# Minibinder design against a biotin carboxyl carrier protein

The target was the biotin carboxyl carrier protein of acetyl-CoA carboxylase from Lactiplantibacillus fabifermentans, or possibly one domain of it.

Target sequence: MGLNMTAINAQSLQDVLTAFDASSAQQLDLKTNAFEIHLDKTAGEIATNTPTATQSIMPEKTNDTATETNQQDIKAPLVGIAYLAPKPGAAPFVQVGDIIKVGQTVAVIEAMKLINEVPSTVAGKVTRIIVTDETLVEFGAPLIEVEVTS

The starting design was an 81-residue, three-helix minibinder: GPSISAAELEALIQAALEKNRPAFEEYIKQNPEAIKKLMKENAEEGRERALRILEKYGPNNPAALGYVAQFLYFLEWAKSQ

Computed backbone of the complex, before any changes:
């Protein structure tokens, strides 16, 4: 019997929002039990000199017929923050033009201390790094585009 | 800045939960002891991180909603163990 959890109830959500108000909230105005959230990010902190505040631009209209008929995407195995390098300042796992092999780590996804290495499921040439480093991704989000060569 | 009522946020998180439930179930199926340990040892830290993600990316970002839904689902699952 698989786990059949009903929808998350209001108490669990209230616990999340209440803890935010109690700890280090910078501008998330939590209200009481009948809570109301005002997301006025004033502290949008920081990436002043390096990584841009990454806008998720979705300019996905490159629709070239058959230019890359053997393309496959390597996708996020869970929701979390994607990292393209093993450590801040380190070289990325892969770059456009690299030849990669099945099982080769191409990114990691972090969620609540769980580090998930993302191994390539194909061998081929990296044609595009789709995800921006240090960016929150959904399950199944495409991270890296690969032209399969074997 | 933009604001959202608690009822609207709850509905968005509920929708993200339903959208992602198969993926959450599969991940737990493959990592049950790690999730159980994580939630039992780090529920408060996980809660705080989920709220910071929602604050940083906003309640209309599907990945942020999914992150919060993922945390809540893992927490509720771990409590039932």
């Amino acid at each position: 019997m698989g786990l059949n959890m009903t929808a998350i109830n209001a108490q669990s959500l209230q616990d999340v929002l209440t803890a935010f108000d109690a700890s280090s909230a910078q501008q998330l105005d939590l209200k009481t039990n009948a809570f109301e959230i005002h997301l006025d990010k004033t502290a949008g902190e920081i990436a002043t000199n390096t990584p841009t505040a990454t806008q998720s631009i979705m300019p996905e209209k490159t629709n070239d017929t058959a230019t890359e008929t053997n393309q496959q995407d390597i996708k996020a195995p869970l929701v979390g923050i994607a990292y393209l390098a093993p450590k801040p300042g380190a070289a990325p796992f892969v770059q456009v033009g690299d030849i990669i092999k099945v099982g080769q780590t191409v990114a990691v996804i972090e969620a609540m201390k769980l580090i998930n290495e993302v191994p390539s499921t194909v061998a081929g040439k990296v044609t595009r790094i789709i995800v921006t480093d240090e960016t929150l991704v959904e399950f199944g989000a495409p991270l890296i585009e690969v032209e399969v060569t074997s | 800045g933009p604001s959202i009522s608690a009822a609207e946020l709850e509905a968005l998180i509920q929708a993200a939960l339903e959208k992602n439930r198969p993926a959450f179930e599969e991940y737990i199926k493959q990592n049950p002891e790690a999730i159980k340990k994580l939630m039992k040892e780090n529920a408060e830290e996980g809660r705080e991180r989920a709220l910071r993600i929602l604050e940083k990316y906003g309640p209309n970002n599907p990945a942020a909603l999914g992150y919060v839904a993922q945390f809540l689902y893992f927490l509720e699952w771990a409590k039932s163990q």

Its site lay mainly on the target's strands and loops, where nonpolar L78, V79, M112, L114, L136 and F139 sat alongside charged E110, K113 and E138. The binder also reached target A7 and V16 near the N-terminus.

All structures and binding effects described here were computed, and none was measured. Each variant was built on the best design so far, the incumbent, and compared with it. Substitutions always refer to the binder.

## 1. A23P

A23P left the ranking essentially unchanged and was not kept. In helix 1, proline lay against target F139, as alanine had. The pose shifted, and binder I53 lost its contact with target L136. Proline offers an aromatic ring more nonpolar surface, but that brought no net gain here.

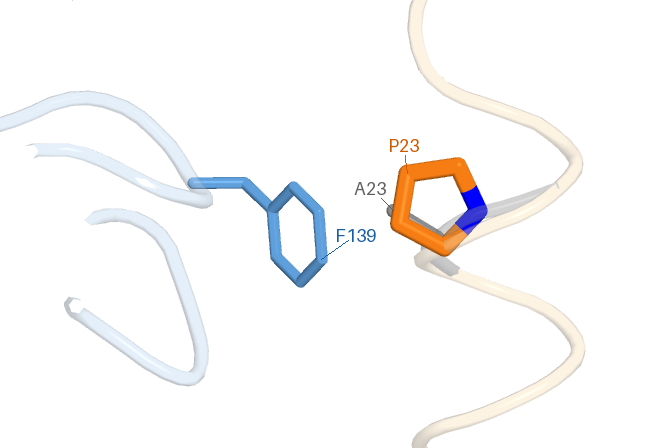
A23P beside target F139, with the old side chain in gray, the new one in orange and target residues in blue. These views use one predicted model apiece and draw its polar contacts as dashes; the description keeps to bonds found in a majority of the models.

## 2. L9F and A34L

L9F with A34L was predicted to be harmless but no help, so the incumbent stayed. Position 9 in helix 1 exchanged target I37 for L39. In helix 2, leucine at 34 packed against target L114, which alanine had only grazed. The binder moved and its A63 lost target E138, which may have offset any benefit from the larger side chains.

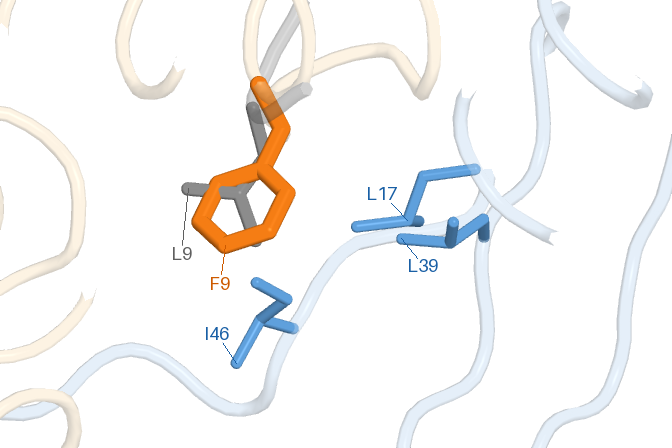
L9F with target L17, L39 and I46.

## 3. K56V and F71L

The variant carrying K56V and F71L was a poorer predicted binder and was dropped. Neither lysine nor valine at 56, in helix 2, made lasting contact with the target. In helix 3, leucine at 71 still met target M112, though in a shifted pose. An aromatic ring may cover methionine better, but valine's low helix propensity could also have been responsible.

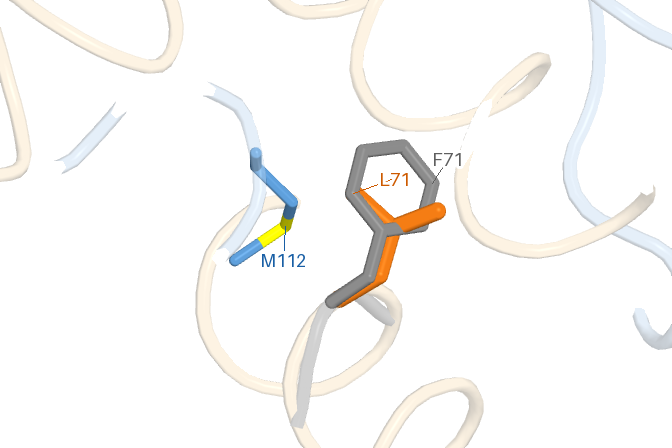
F71L next to target M112.

## 4. G46E and L72N

Together, G46E and L72N were predicted to stabilize the complex, and this variant became the incumbent. Glycine 46 in helix 2 had scarcely reached target M112, whereas glutamate packed against it. Leucine 72 in helix 3 had no steady partner, but asparagine lay against target A7 and I8 and hydrogen-bonded to the I8 backbone.

The pose shifted, bringing binder A6, L9 and E10 onto target A10, L13 and N9, respectively. The new hydrogen bond may have helped secure the target's N-terminal segment, and replacing glycine may have steadied helix 2. Their contributions could not be separated.

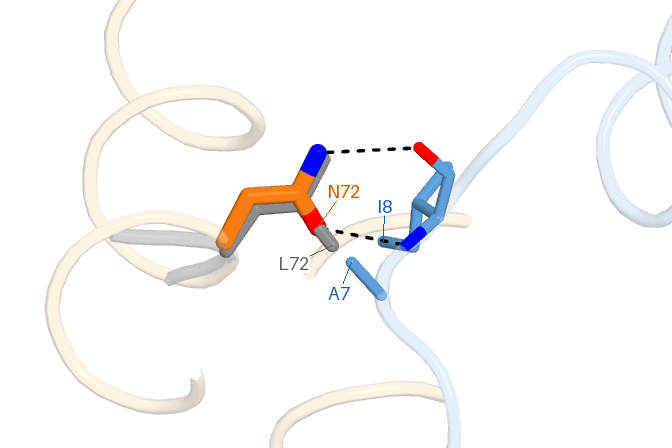
L72N with target A7 and I8.

## 5. A6P

A6P ranked level with the incumbent and was not adopted. Proline kept alanine's contacts with target A10 and Q14 and added L17, which binder I4 also reached. Proline is often tolerated near the start of a helix, as it was here in helix 1, but the extra packing gave no predicted advantage.

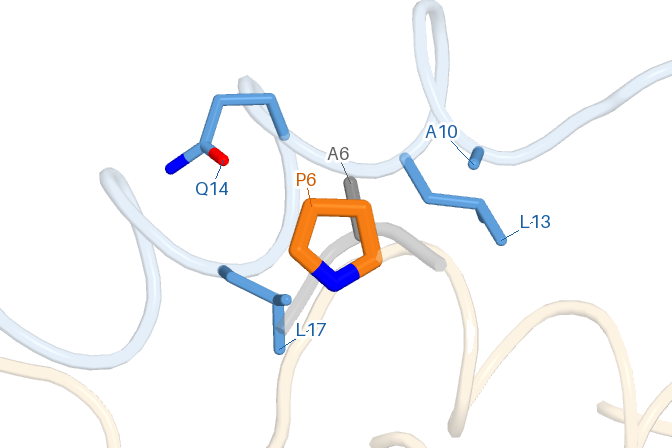
A6P among target A10, L13, Q14 and L17.

## 6. A23P

On the current incumbent, A23P was predicted to be helpful and was carried forward. Position 23 packed against target F139 both before and after, so the contacts did not explain the gain. The same substitution had been neutral in the starting design, which suggests that its value depended on the pose established with G46E and L72N.

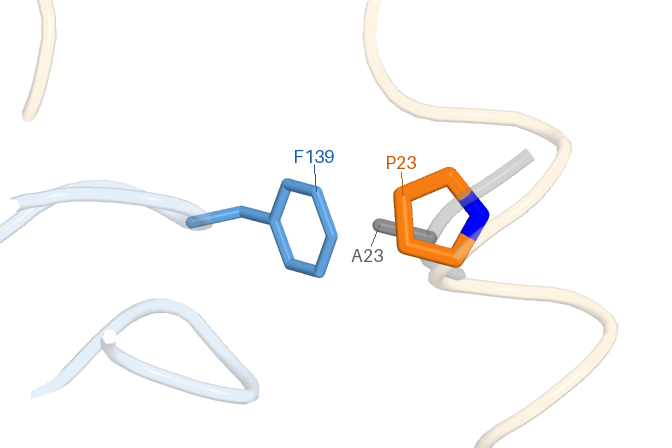
A23P against target F139.

## 7. E10Y and E46D

E10Y with E46D ranked far lower and was rejected. In helix 1, glutamate 10 had packed against target N9 and A10 and hydrogen-bonded to the A10 backbone, while tyrosine met Q14 instead. Aspartate at 46 still touched target M112. As the pose shifted, binder I53 regained target L136, but binder A6 lost target A10, L13 and Q14.

Disrupted packing along the target's N-terminal helix was a plausible cause. Aspartate, shorter than glutamate and less suited to helices, may have added to the cost.

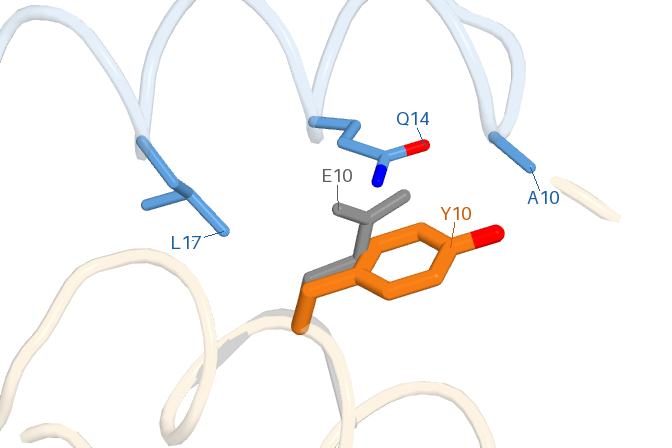
E10Y near target A10, Q14 and L17.

## 8. G58V and N60L

G58V and N60L were predicted to destabilize the complex severely, and the incumbent stood. Both sat in the loop between helices 2 and 3, where neither original residue had steadily touched the target. The variant could not be docked with confidence, leaving no new contacts to interpret. Glycine and asparagine can adopt turn geometries that valine and leucine resist, so the damage may have been to the binder's own shape.

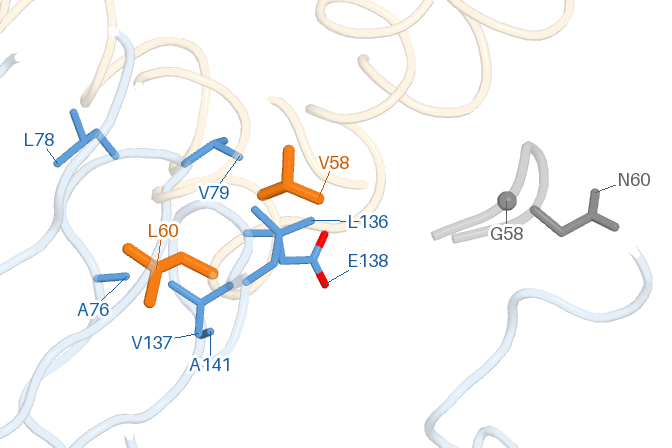
G58V and N60L, laid onto the incumbent's pose, near target L78, V79, L136, V137 and E138.

## 9. E45R and L75A

Combining E45R with L75A gave a poorer predicted binder, which was set aside. Glutamate 45 in helix 2 had formed a salt bridge with target K113, and arginine put a positive charge beside that lysine. In helix 3, leucine 75 had covered target M5 and A7, while alanine reached only T6.

Binder A6 also lost target L13, binder E44 lost target M5, and binder E10 lost its hydrogen bond to the target backbone. Charge repulsion and reduced N-terminal packing were both reasonable explanations.

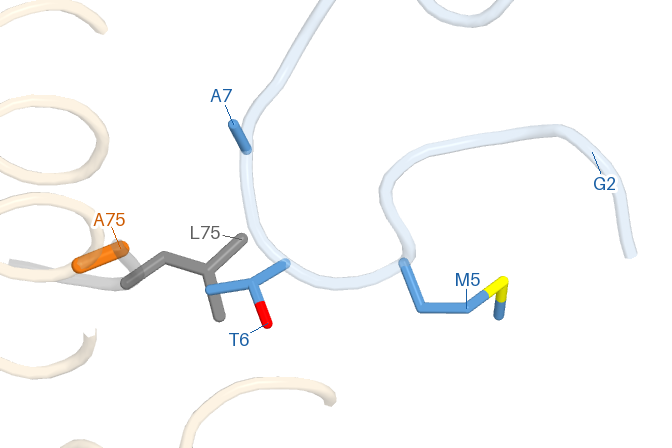
L75A with target G2, M5, T6 and A7.

## 10. A64F and N72L

The pair A64F and N72L was predicted to be very harmful and was discarded. No reliable pose emerged. Both positions lay in helix 3, where alanine 64 had just brushed target L136 and asparagine 72 had bonded to the target I8 backbone.

Leucine could not supply that side-chain hydrogen bond. However, the starting design had docked with leucine at 72, so crowding by phenylalanine at 64 may have mattered as much or more.

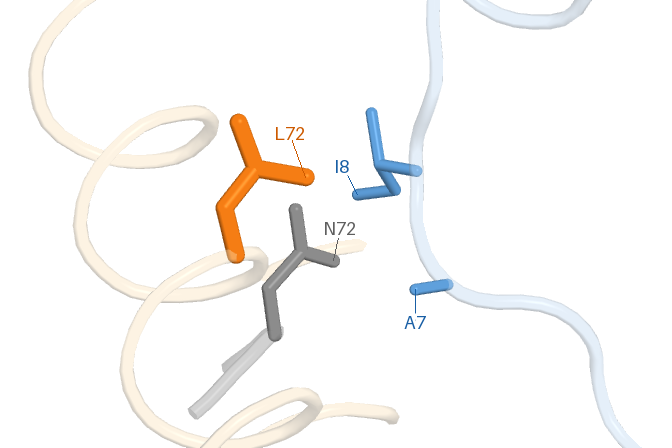
N72L, laid onto the incumbent's pose, beside target A7 and I8.

## 11. L9Y and Y67V

L9Y with Y67V made no appreciable difference to the ranking and was not retained. Position 9 moved from target L13 and L17 to N9 and A10. In helix 3, tyrosine 67 had covered target V79, G80, A111 and M112 and hydrogen-bonded to the M112 backbone, whereas valine only skimmed V79 and L136.

In the shifted pose, binder A6 left the target's N-terminal helix, but binder F24 gained target L78 and V79, and binder M39 gained target M112. This repacking may have compensated for the loss of the well-connected tyrosine.

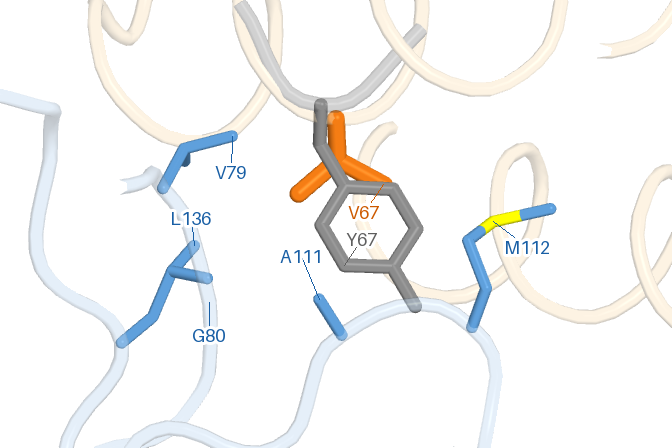
Y67V with target V79, G80, A111, M112 and L136.

## 12. E46L and Q70M

With E46L and Q70M, the design ranked higher and replaced the incumbent. Leucine 46 kept target M112 and added K113. In helix 3, methionine 70 gave up glutamine's hydrogen bond to the target V79 backbone, but extended its packing from V79 and M112 to L78 and A111. Binder F24 gained target L78 and V79, while binder Y67 lost target A111 and binder E76 lost target A7.

Both substitutions placed nonpolar side chains against a largely nonpolar surface, which probably outweighed the lost bond. Neither was tested alone.

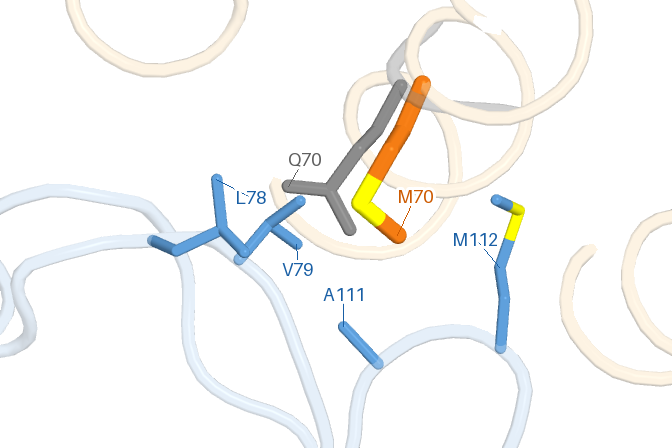
Q70M among target L78, V79, A111 and M112.

## 13. Y27F and F74L

Y27F and F74L produced a better predicted binder, and both were carried forward. In helix 1, phenylalanine 27 lost tyrosine's hydrogen bond to target N116, kept its packing on L78, L114 and N116, and added A111. Leucine 74 in helix 3 met target M112, as phenylalanine had. The slightly smaller side chains may have fitted more closely, though the gain could not be assigned to either one.

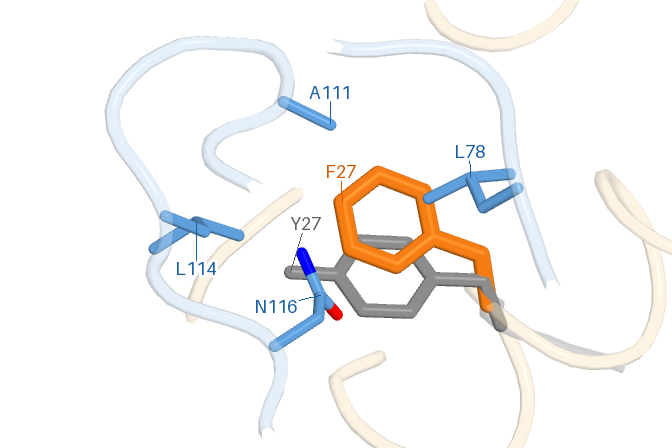
Y27F with target L78, A111, L114 and N116.

## 14. F27Q

F27Q was predicted to be neutral, and phenylalanine stayed. Glutamine kept target L78 and restored a hydrogen bond to N116, but no longer packed on A111 or L114. Binder I35, L38 and Y67 gained target L114, K113 and A111, respectively. Meanwhile, binder N31 and A34 lost target L114, and binder Y67 lost target V79. This position apparently could trade nonpolar coverage for a polar interaction.

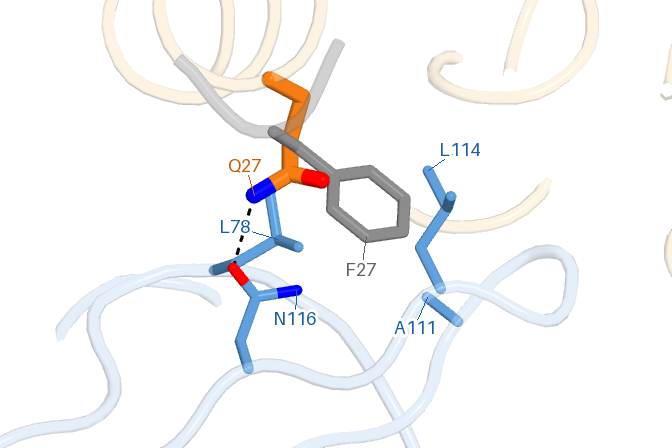
F27Q with target L78, A111, L114 and N116.

## 15. K56H and L74N

K56H with L74N was a much poorer predicted binder and was not kept. The variant found no dependable pose. Lysine 56 had lacked a steady target partner, whereas leucine 74 had packed against target M112. A polar amide beside that methionine was the likelier problem, since phenylalanine and leucine had both been accommodated. An effect of histidine could not be excluded.

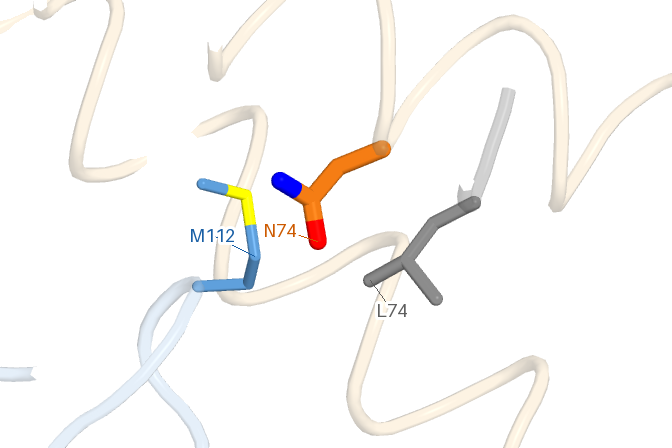
L74N, laid onto the incumbent's pose, next to target M112.

## 16. N20Y and K79S

The N20Y and K79S variant ranked lower, leaving the incumbent in place. In helix 1, asparagine 20 had lightly touched target V79 and F139, while tyrosine packed on F139 and hydrogen-bonded to E138. In helix 3, serine 79 lost lysine's contact with target L3. Binder F24 also lost target V79. These packing losses may have outweighed what the tyrosine added.

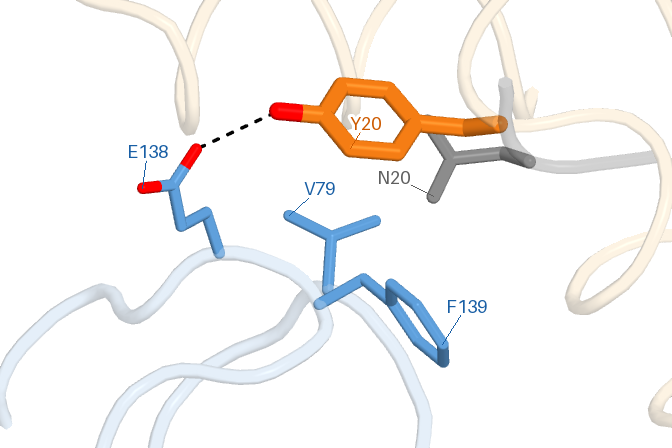
N20Y near target V79, E138 and F139.

## The final design

The best design was variant 13, which ranked far higher than the start and had a confidently predicted interface. Relative to the start, it carried A23P, Y27F, G46L, Q70M, L72N and F74L.

Final sequence: GPSISAAELEALIQAALEKNRPPFEEFIKQNPEAIKKLMKENAEELRERALRILEKYGPNNPAALGYVAMFNYLLEWAKSQ

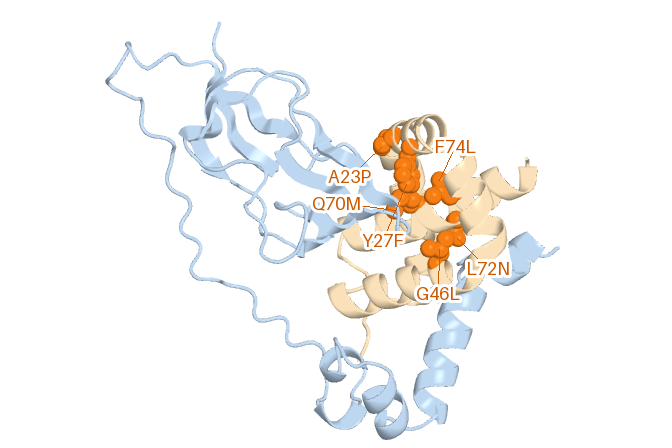
The whole final complex, with the target in pale blue, the binder in pale orange and side chains that differ from the start as orange spheres.

## What this target wants from a binder

The predictions favored nonpolar coverage of target M112 and nearby L78, V79, A111 and L114. Binder L46, M70, F71 and L74 surrounded the methionine, with F24 and F27 covering the adjoining surface. Position 27 also accepted glutamine, and Y67 was replaceable in one repacked variant. Proline at 23, against target F139, helped in the later pose only.

The favored designs also held the target's N-terminal segment, with binder N72 bonded to the I8 backbone and binder A6, E10 and L75 packed nearby. Complementary charges completed the interface: binder E45, R49 and K19 paired with target K113, E110 and E138.

The predictions argued against a positive charge at binder position 45, a polar residue at 74, bulk at 10 or 64, smaller side chains at 71, 75 or 79, and hydrophobic replacements for loop residues G58 and N60. Each of these warnings came from a paired substitution, so the individual causes remained uncertain.